# Mutating a nanobody against an AraC family regulator

The target was an AraC family transcriptional regulator from Aeromicrobium, possibly just one domain of it.

Target sequence: MRQGTGEITVAGVRWNLHAGAMVWVPAGVVHDVALRAGADLLSLYANVDLRPADPSWSRARVLRTDRLLSALVEHLADDAPHPGRRHLCWTLYVDLMADATDLFDSMTLPTDPHARSVAEQILRAPGDPRGIEAWASGAGVSARTLMRAFVRDTGCTFGRWRTLARLNAGAALIVAGEPVHLVAEAVGYRTSSGFIASFRAEFGTTPERYRRRLR

Starting nanobody, numbered sequentially like the target: QVQLVESGGGLVQAGGSLRLSCAASGSISSIMIMGWYRQAPGKERELVAAITNGGTALYADSVKGRFTISRDNAKNTVYLQMNSLKPEDTAVYYCNFKDFYYSGGGLFLEEYWGKGTPVTVSS

A model of the two together, with the target as the first chain:
Amino acid sequence: MRQGTGEITVAGVRWNLHAGAMVWVPAGVVHDVALRAGADLLSLYANVDLRPADPSWSRARVLRTDRLLSALVEHLADDAPHPGRRHLCWTLYVDLMADATDLFDSMTLPTDPHARSVAEQILRAPGDPRGIEAWASGAGVSARTLMRAFVRDTGCTFGRWRTLARLNAGAALIVAGEPVHLVAEAVGYRTSSGFIASFRAEFGTTPERYRRRLR
Amino acid sequence: QVQLVESGGGLVQAGGSLRLSCAASGSISSIMIMGWYRQAPGKERELVAAITNGGTALYADSVKGRFTISRDNAKNTVYLQMNSLKPEDTAVYYCNFKDFYYSGGGLFLEEYWGKGTPVTVSS
């Protein structure tokens, strides 16, 4: 998306797009685009052999672009490059895409109704300090029942799942430009340093570097 | 489409109080963070206070103890009670709503800003 806003539907899922957003759509996936007046969208179609090998590219992804990626898309869309240059540009694009970050990571929600209700509440207020005992009590189940449901349905302990939810919300707020110390508190960390350490452990980079990569 | 409408600004004497409100108009299903920002002439926009959906509030150091943020989730409205106002609090105050939702393979962030309401604190 070069400018303006729009909406894309991929495999029945709707996404709001704005300038600086890029959507990866795997071959054979049904999609539909609705643009607001004055919006500008560039589309590229890639040979399946050029797709990055990581399995995450076999599904739709919404990514933040940068200046280099945007310039490559524009160059490739122009049809001006001869075939050799097009191949080199596409190879570089795919290589850069291998390091690309989703605009937002996904969370697996539990299928158990009680655990799902708890998970949804946590996603709406990730800074909530309640431990598993309090969440379980509020949902009318034992802590053991709630923990079992999280492990069975998400593959994560409750504690690990909540940490991921907090860090994903934190990443979104970092991308939105919020100060790191506000983000840390908003998602439930007592200190900025604790948040930064946990963020780095999960994303492999600091919140400040994460924001800069996505400028 | 969500529209944000601020009210409650105006002229007040130093030491006085004002209560700002910001109501969302249009269809909105959930809001994770509501906040107030301000911008004085020639300065950058700065955070004043923010409140999460769960009610946890954060304040800028310059307003801590004087300002109180609150929200009414049923009305999609955020309030800023401003007490013991000082001339340095003079600015245009903007409300901000941030909303997170999962859609298919990802989490979306939508952000909304109000048009701003001027606050002038005279000495």

Nothing was measured at the bench, so every structure and effect on binding below is a prediction.

## 1. Phe100Leu/Tyr102Phe

Phe100Leu/Tyr102Phe, in CDR3, made the modelled interaction much stronger and became the working design. Phe100 had only grazed target Ala169 and Ala172, whereas leucine settled against Pro126 and Ala169. The ring at 102 kept target Leu123 and exchanged Met107 for Leu109. A flexible aliphatic chain and a ring without a hydroxyl plausibly suit these nonpolar surfaces, but neither mutation was tested alone.

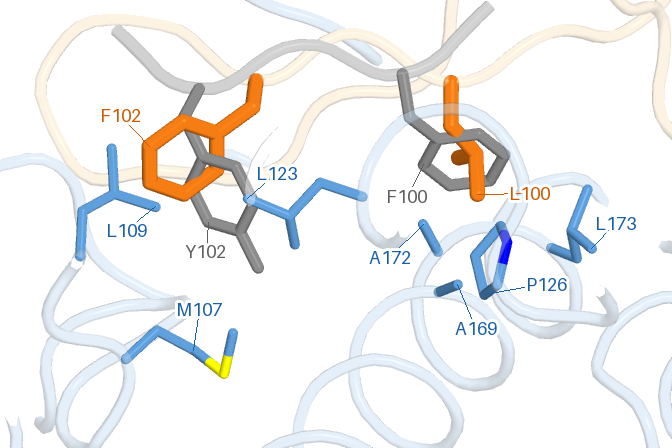
Phe100Leu/Tyr102Phe near target Leu109, Leu123, Pro126 and Ala169, with old side chains gray, new ones orange and target residues blue. Throughout, dashed lines are the polar contacts of just the one model drawn; the discussion ignores those that don't recur across predictions.

## 2. Ile33Phe

Ile33Phe, in CDR1, was predicted to weaken binding sharply and was discarded. Isoleucine had rested on target Glu178 and Leu182. Phenylalanine added Leu173 and Ala186, but the nanobody shifted, suggesting that the ring fitted only by disturbing the wider interface.

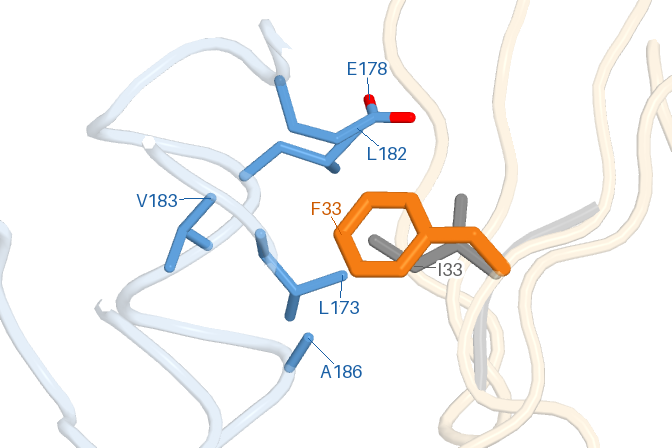
Ile33Phe among target Leu173, Glu178, Leu182 and Ala186, with the old binder laid onto the new pose.

## 3. Asn53Val/Gly106Asp

Asn53Val/Gly106Asp left predicted binding about the same and was not kept. In CDR2, position 53 lost a faint contact with target Ala186. In CDR3, Asp106 met target Leu103 and hydrogen-bonded to Ser106. The pose moved, giving binder Leu107 new backbone hydrogen bonds while it, Leu100 and Phe102 lost nonpolar contacts, so gains and losses may have cancelled.

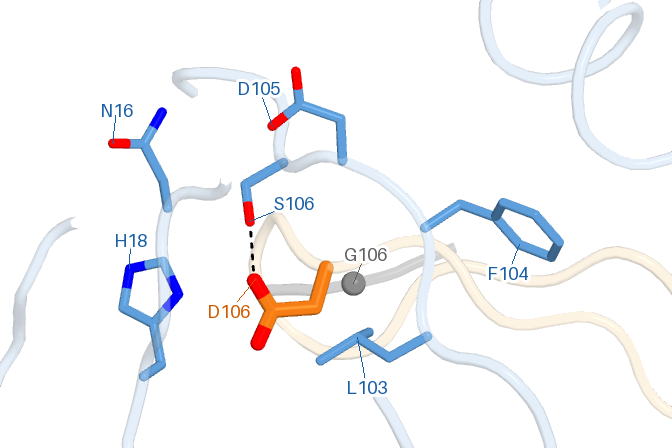
Gly106Asp beside target Leu103, Phe104 and Ser106.

## 4. Thr56Phe/Gly105Trp

With Thr56Phe/Gly105Trp, the modelled interaction hardly changed, and the working design stayed. Phe56 in CDR2 reached target His181 and Leu182 as well as Glu185. Trp105 in CDR3 lay against target Trp15 and Val62, where glycine had made only glancing contacts. The contacts do not explain why this extra packing brought no benefit.

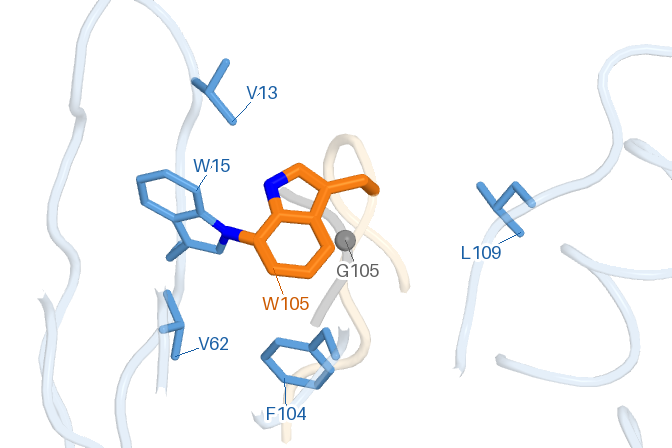
Gly105Trp near target Trp15 and Val62.

## 5. Phe102Ala

Phe102Ala was predicted to destabilize the complex and was dropped. Alanine still touched target Leu123 but no longer reached target Leu109. This single mutation suggests that the ring is useful because it spans both leucines.

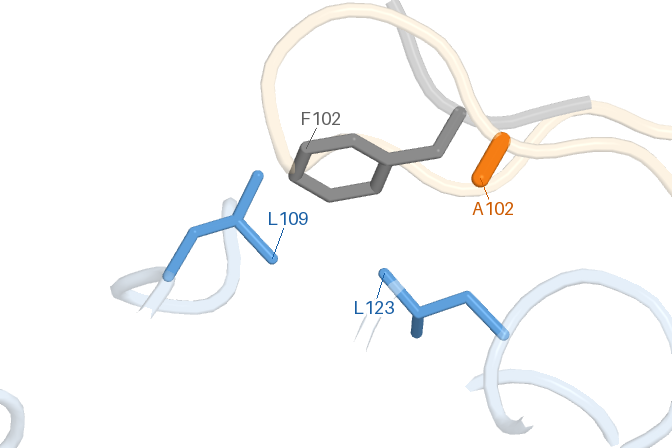
Phe102Ala with target Leu109 and Leu123.

## 6. Leu109Glu/Glu110Tyr

The CDR3 pair Leu109Glu/Glu110Tyr greatly weakened predicted binding and was rejected. The mutant could not be placed reliably, so only the old contacts offer clues. Binder Leu109 had covered target Ala172 and Leu173, and Glu110 had formed a salt bridge with target Arg36. Putting charge on a nonpolar patch, removing the ion pair, or both could be responsible.

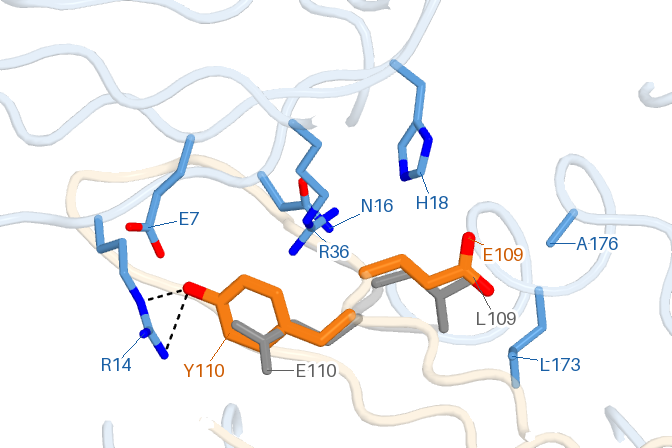
Leu109Glu/Glu110Tyr near target Arg36, Leu173 and Ala176.

## 7. Thr56Leu

Thr56Leu made no real difference to the modelled interaction and was not adopted. Leucine retained target Glu185 and added Leu182. As in mutant 4, more hydrophobic contact from this position seemed to count for little.

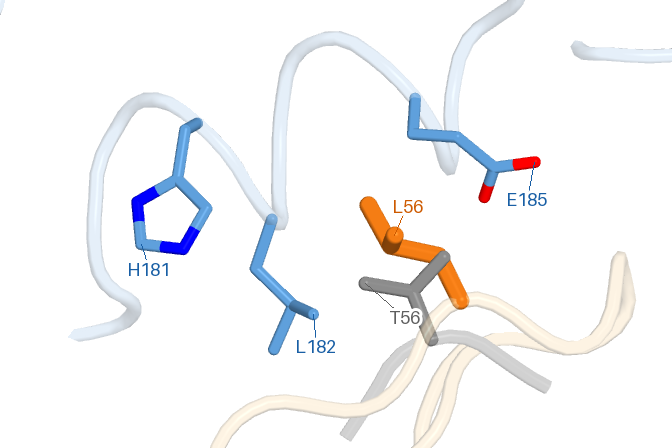
Thr56Leu beside target His181, Leu182 and Glu185.

## 8. Asp99Asn/Phe102Asp

Asp99Asn/Phe102Asp was predicted to weaken binding and was set aside. Neither residue at CDR3 position 99 held a lasting target contact. Asp102 kept target Leu123, lost Leu109 and sat near the negative Glu120, while binder Lys98 lost target Leu173. Repulsion and reduced packing are likely causes, though an indirect effect of Asn99 cannot be excluded.

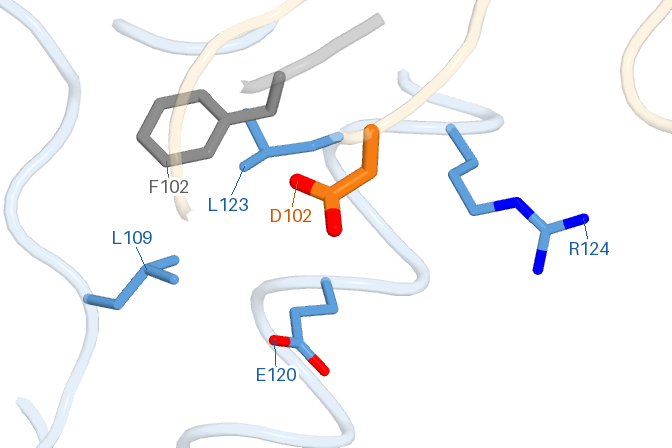
Phe102Asp near target Leu109, Glu120 and Leu123.

## 9. Tyr112Trp

After Tyr112Trp, at the end of CDR3, the modelled interaction got weaker, so tyrosine stayed. It had only brushed target Arg36, and tryptophan found no steady partner. Despite some gains elsewhere, binder Lys98 and Leu109 lost target Leu173, and binder Leu100 lost target Pro126. The larger ring may have altered how the loop sat.

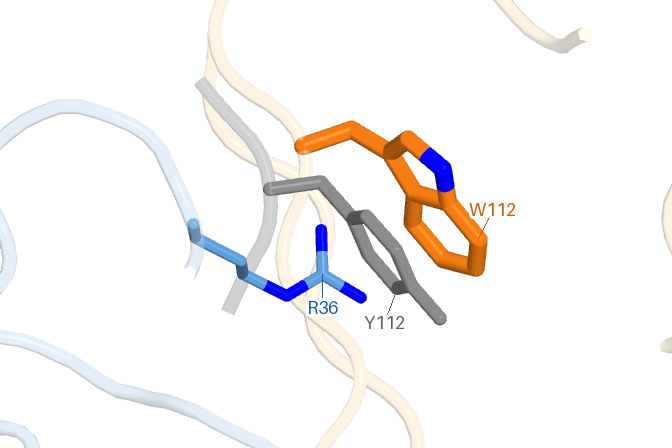
Tyr112Trp with target Arg36.

## 10. Gly106Ala/Leu109Phe

Gly106Ala/Leu109Phe was predicted to destabilize the complex and went no further. Ala106 scarcely reached target Ser106, while Phe109 kept target Ala172 but traded Leu173 for Ala176. The pose shifted, and binder Leu100 left target Pro126. The ring may fit this helix less well than leucine, although its effect was not isolated.

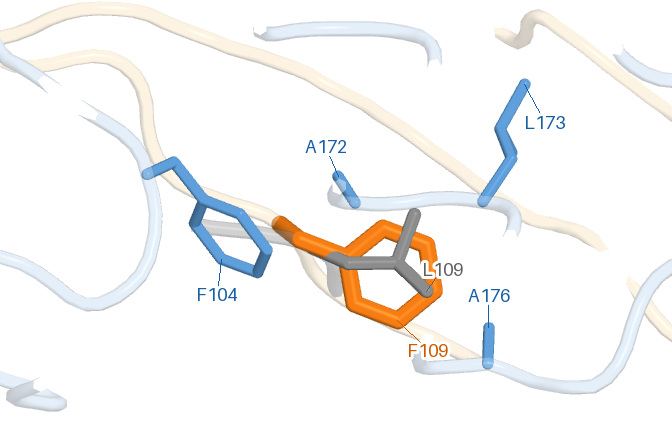
Leu109Phe near target Ala172, Leu173 and Ala176, with the old binder laid onto the new pose.

## 11. Phe102Ile/Gly104Arg

Phe102Ile/Gly104Arg made the modelled interaction far weaker and was discarded. No trustworthy bound arrangement emerged. Isoleucine may not span target Leu109 and Leu123 as the ring did, and arginine would add bulk and positive charge where glycine had skimmed target Arg14 and Trp15.

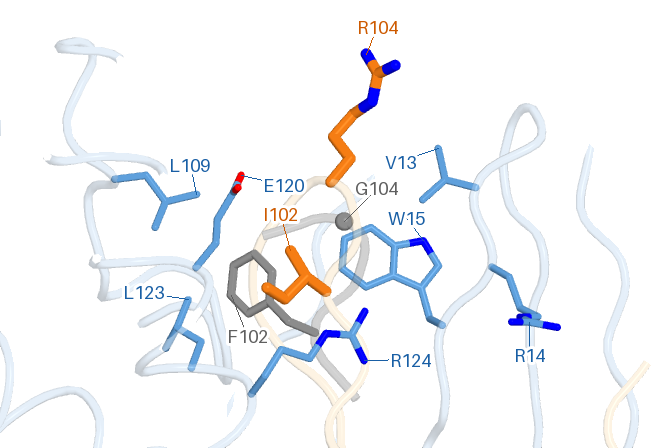
Phe102Ile/Gly104Arg near target Arg14, Trp15, Leu109 and Leu123.

## 12. Thr52Ser/Phe108Glu

Thr52Ser/Phe108Glu was roughly neutral for predicted binding and was not carried forward. In CDR2, serine preserved the hydrogen bond to target Glu185. In CDR3, position 108 gave up packing against target Trp15 and Asn16 for a salt bridge with Arg64 in a shifted pose, possibly an even trade.

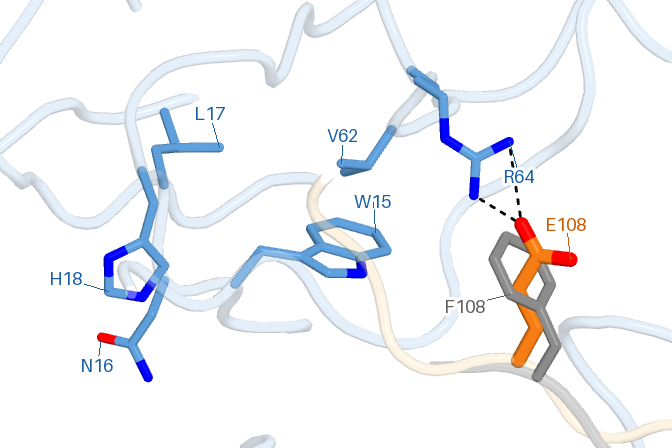
Phe108Glu with target Trp15, Asn16 and Arg64.

## 13. Gly54Gln/Phe108Ile

Gly54Gln/Phe108Ile weakened the modelled interaction and was dropped. Gln54 in CDR2 made only marginal contacts, much like glycine. Ile108 kept target Asn16 but lost Trp15. Unlike glutamate in mutant 12, it gained no salt bridge in return, which may explain the difference.

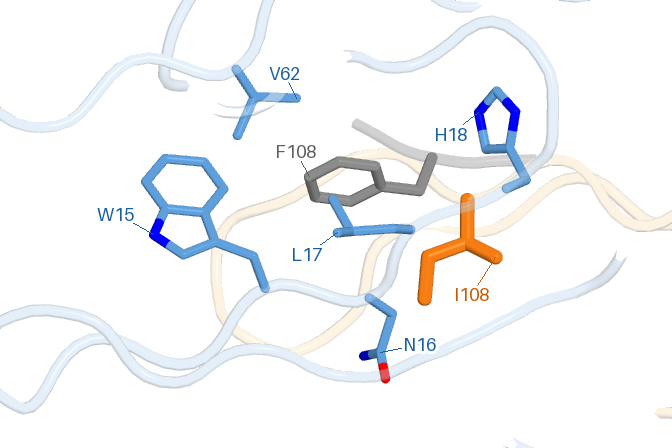
Phe108Ile beside target Trp15 and Asn16.

## 14. Leu107Gln/Glu110Gln

With Leu107Gln/Glu110Gln, predicted binding held level and the working design was unchanged. Leu107 had leaned on target Asn168 and Ala169, whereas glutamine hydrogen-bonded to the backbone of Leu123 and Ala169. Gln110 lost the salt bridge to target Arg36. Either the new bonds compensated or that bridge mattered little.

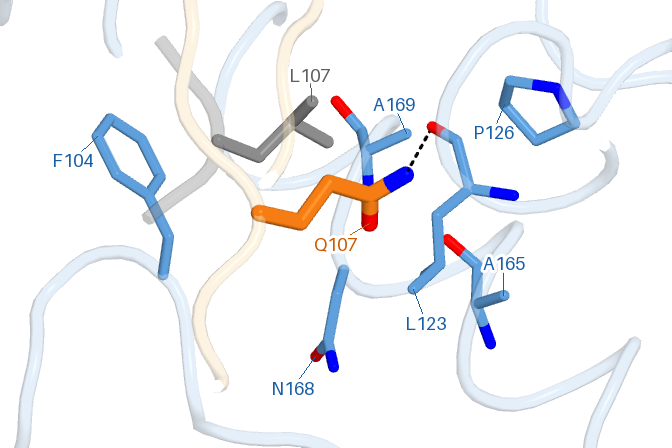
Leu107Gln near target Leu123, Asn168 and Ala169.

## 15. Gly106Phe

Gly106Phe was predicted to strengthen binding and joined the working design. Glycine had hardly reached target Phe104, but the ring nestled among Trp15, Val62, Phe104, Asp105 and Ser106. Binder Tyr101 also gained contacts with target Arg14 and Asn16, and binder Glu110 a salt bridge with Arg14. Phenylalanine probably filled a partly aromatic site that aspartate and alanine could not.

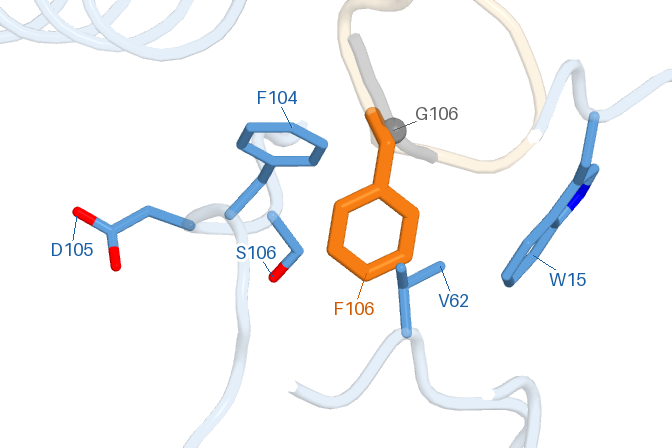
Gly106Phe among target Trp15, Val62, Phe104, Asp105 and Ser106.

## 16. Ser103Leu/Gly105Trp

Ser103Leu/Gly105Trp was predicted to destabilize the complex severely and was rejected. Its placement on the target was uncertain. Leucine could not replace serine's hydrogen bond to the backbone of target Arg14, and Gly105 had been bonded backbone to backbone with target Met107. Trp105 was tolerated in mutant 4, so the cause may be the lost serine or crowding with the newly added binder Phe106.

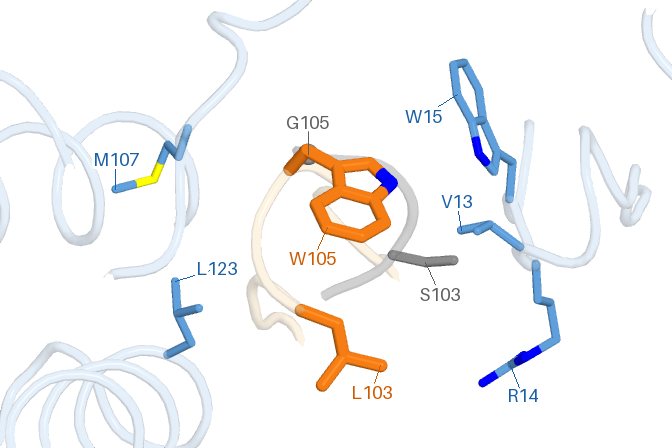
Ser103Leu/Gly105Trp laid onto the earlier design's pose, near target Arg14, Trp15 and Met107.

## 17. Met32Trp/Ile33Leu

With Met32Trp/Ile33Leu in CDR1, the modelled interaction got stronger, and both mutations were kept. Trp32 retained methionine's contacts with target Pro126, Leu173, Ala186 and Val187 and added Ala169. Position 33 moved from target Glu178 to the nonpolar Leu173 and Ala186. Framework Tyr37 and Leu47 engaged target Glu178 and Leu182 respectively, while binder Thr52 lost contacts. Fuller coverage of the hydrophobic patch is a plausible reason, but neither mutation can be credited alone.

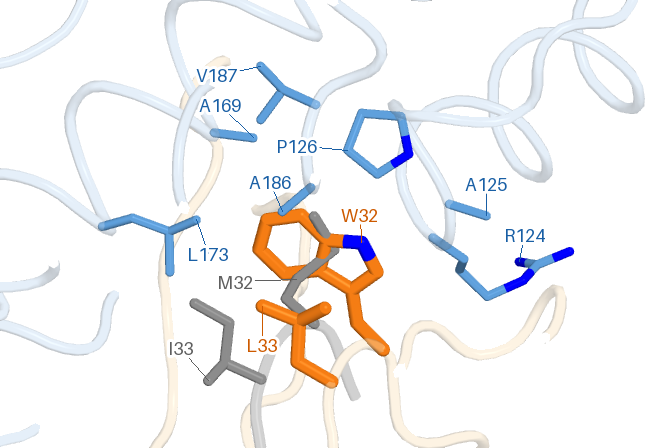
Met32Trp/Ile33Leu near target Pro126, Ala169, Leu173, Ala186 and Val187.

## 18. Phe102Asn/Gly105Phe

Phe102Asn/Gly105Phe left predicted binding much weaker and was not kept. The complex could not be modelled with confidence. Asparagine is a poor substitute for a ring lying against target Met107, Leu109 and Leu123, and replacing Gly105 may have disrupted its backbone hydrogen bond with target Met107.

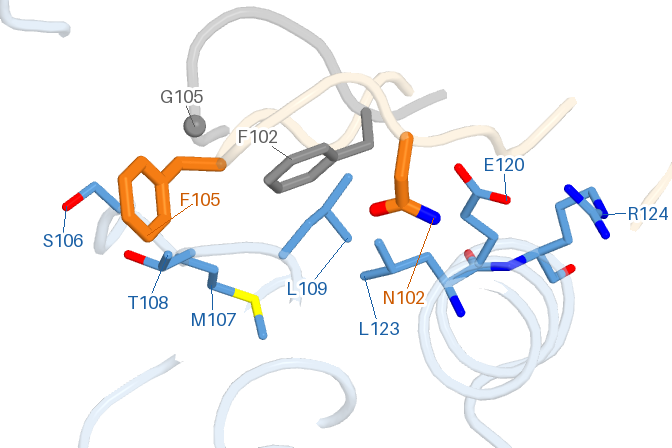
Phe102Asn/Gly105Phe laid onto the earlier design's pose, near target Met107, Leu109 and Leu123.

## What the predictions favor

The best design was mutant 17, carrying Met32Trp/Ile33Leu/Phe100Leu/Tyr102Phe/Gly106Phe. Its interface was modelled confidently, and its predicted binding was far stronger than the starting nanobody's.

Final sequence: QVQLVESGGGLVQAGGSLRLSCAASGSISSIWLMGWYRQAPGKERELVAAITNGGTALYADSVKGRFTISRDNAKNTVYLQMNSLKPEDTAVYYCNFKDLYFSGGFLFLEEYWGKGTPVTVSS

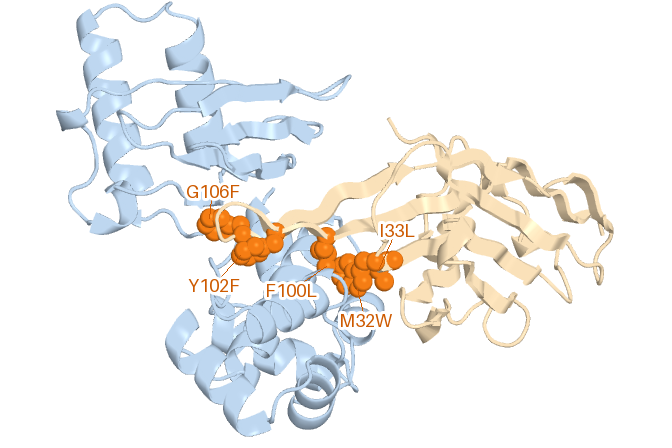
The final complex, with the target pale blue, the binder pale orange and side chains that differ from the start as orange spheres.

The predictions favor well-fitted hydrophobic side chains on three target surfaces. Binder Trp32 and leucines at 33, 100 and 109 cover the patch around target Pro126, Ala169, Leu173 and Ala186. Binder Phe102 spans target Met107, Leu109 and Leu123. Binder Phe106 and Phe108 lie against target Trp15. Single mutations give the clearest support for the rings at 102 and 106.

Around this core, the favored design keeps polar links from binder Tyr37 and Lys98 to target Glu178, and from binder Tyr101, Ser103 and Gly105 to the target backbone. Extra hydrophobic bulk at binder position 56 offered no predicted gain.

In the binder, the predictions argue against small or polar residues at 102, phenylalanine at 33 and tryptophan at 112. Less certainly, because the mutations came in pairs, they disfavor glutamate or phenylalanine at 109, isoleucine at 102 or 108, arginine at 104, and bulky replacements for Ser103 or Gly105 once Phe106 is present.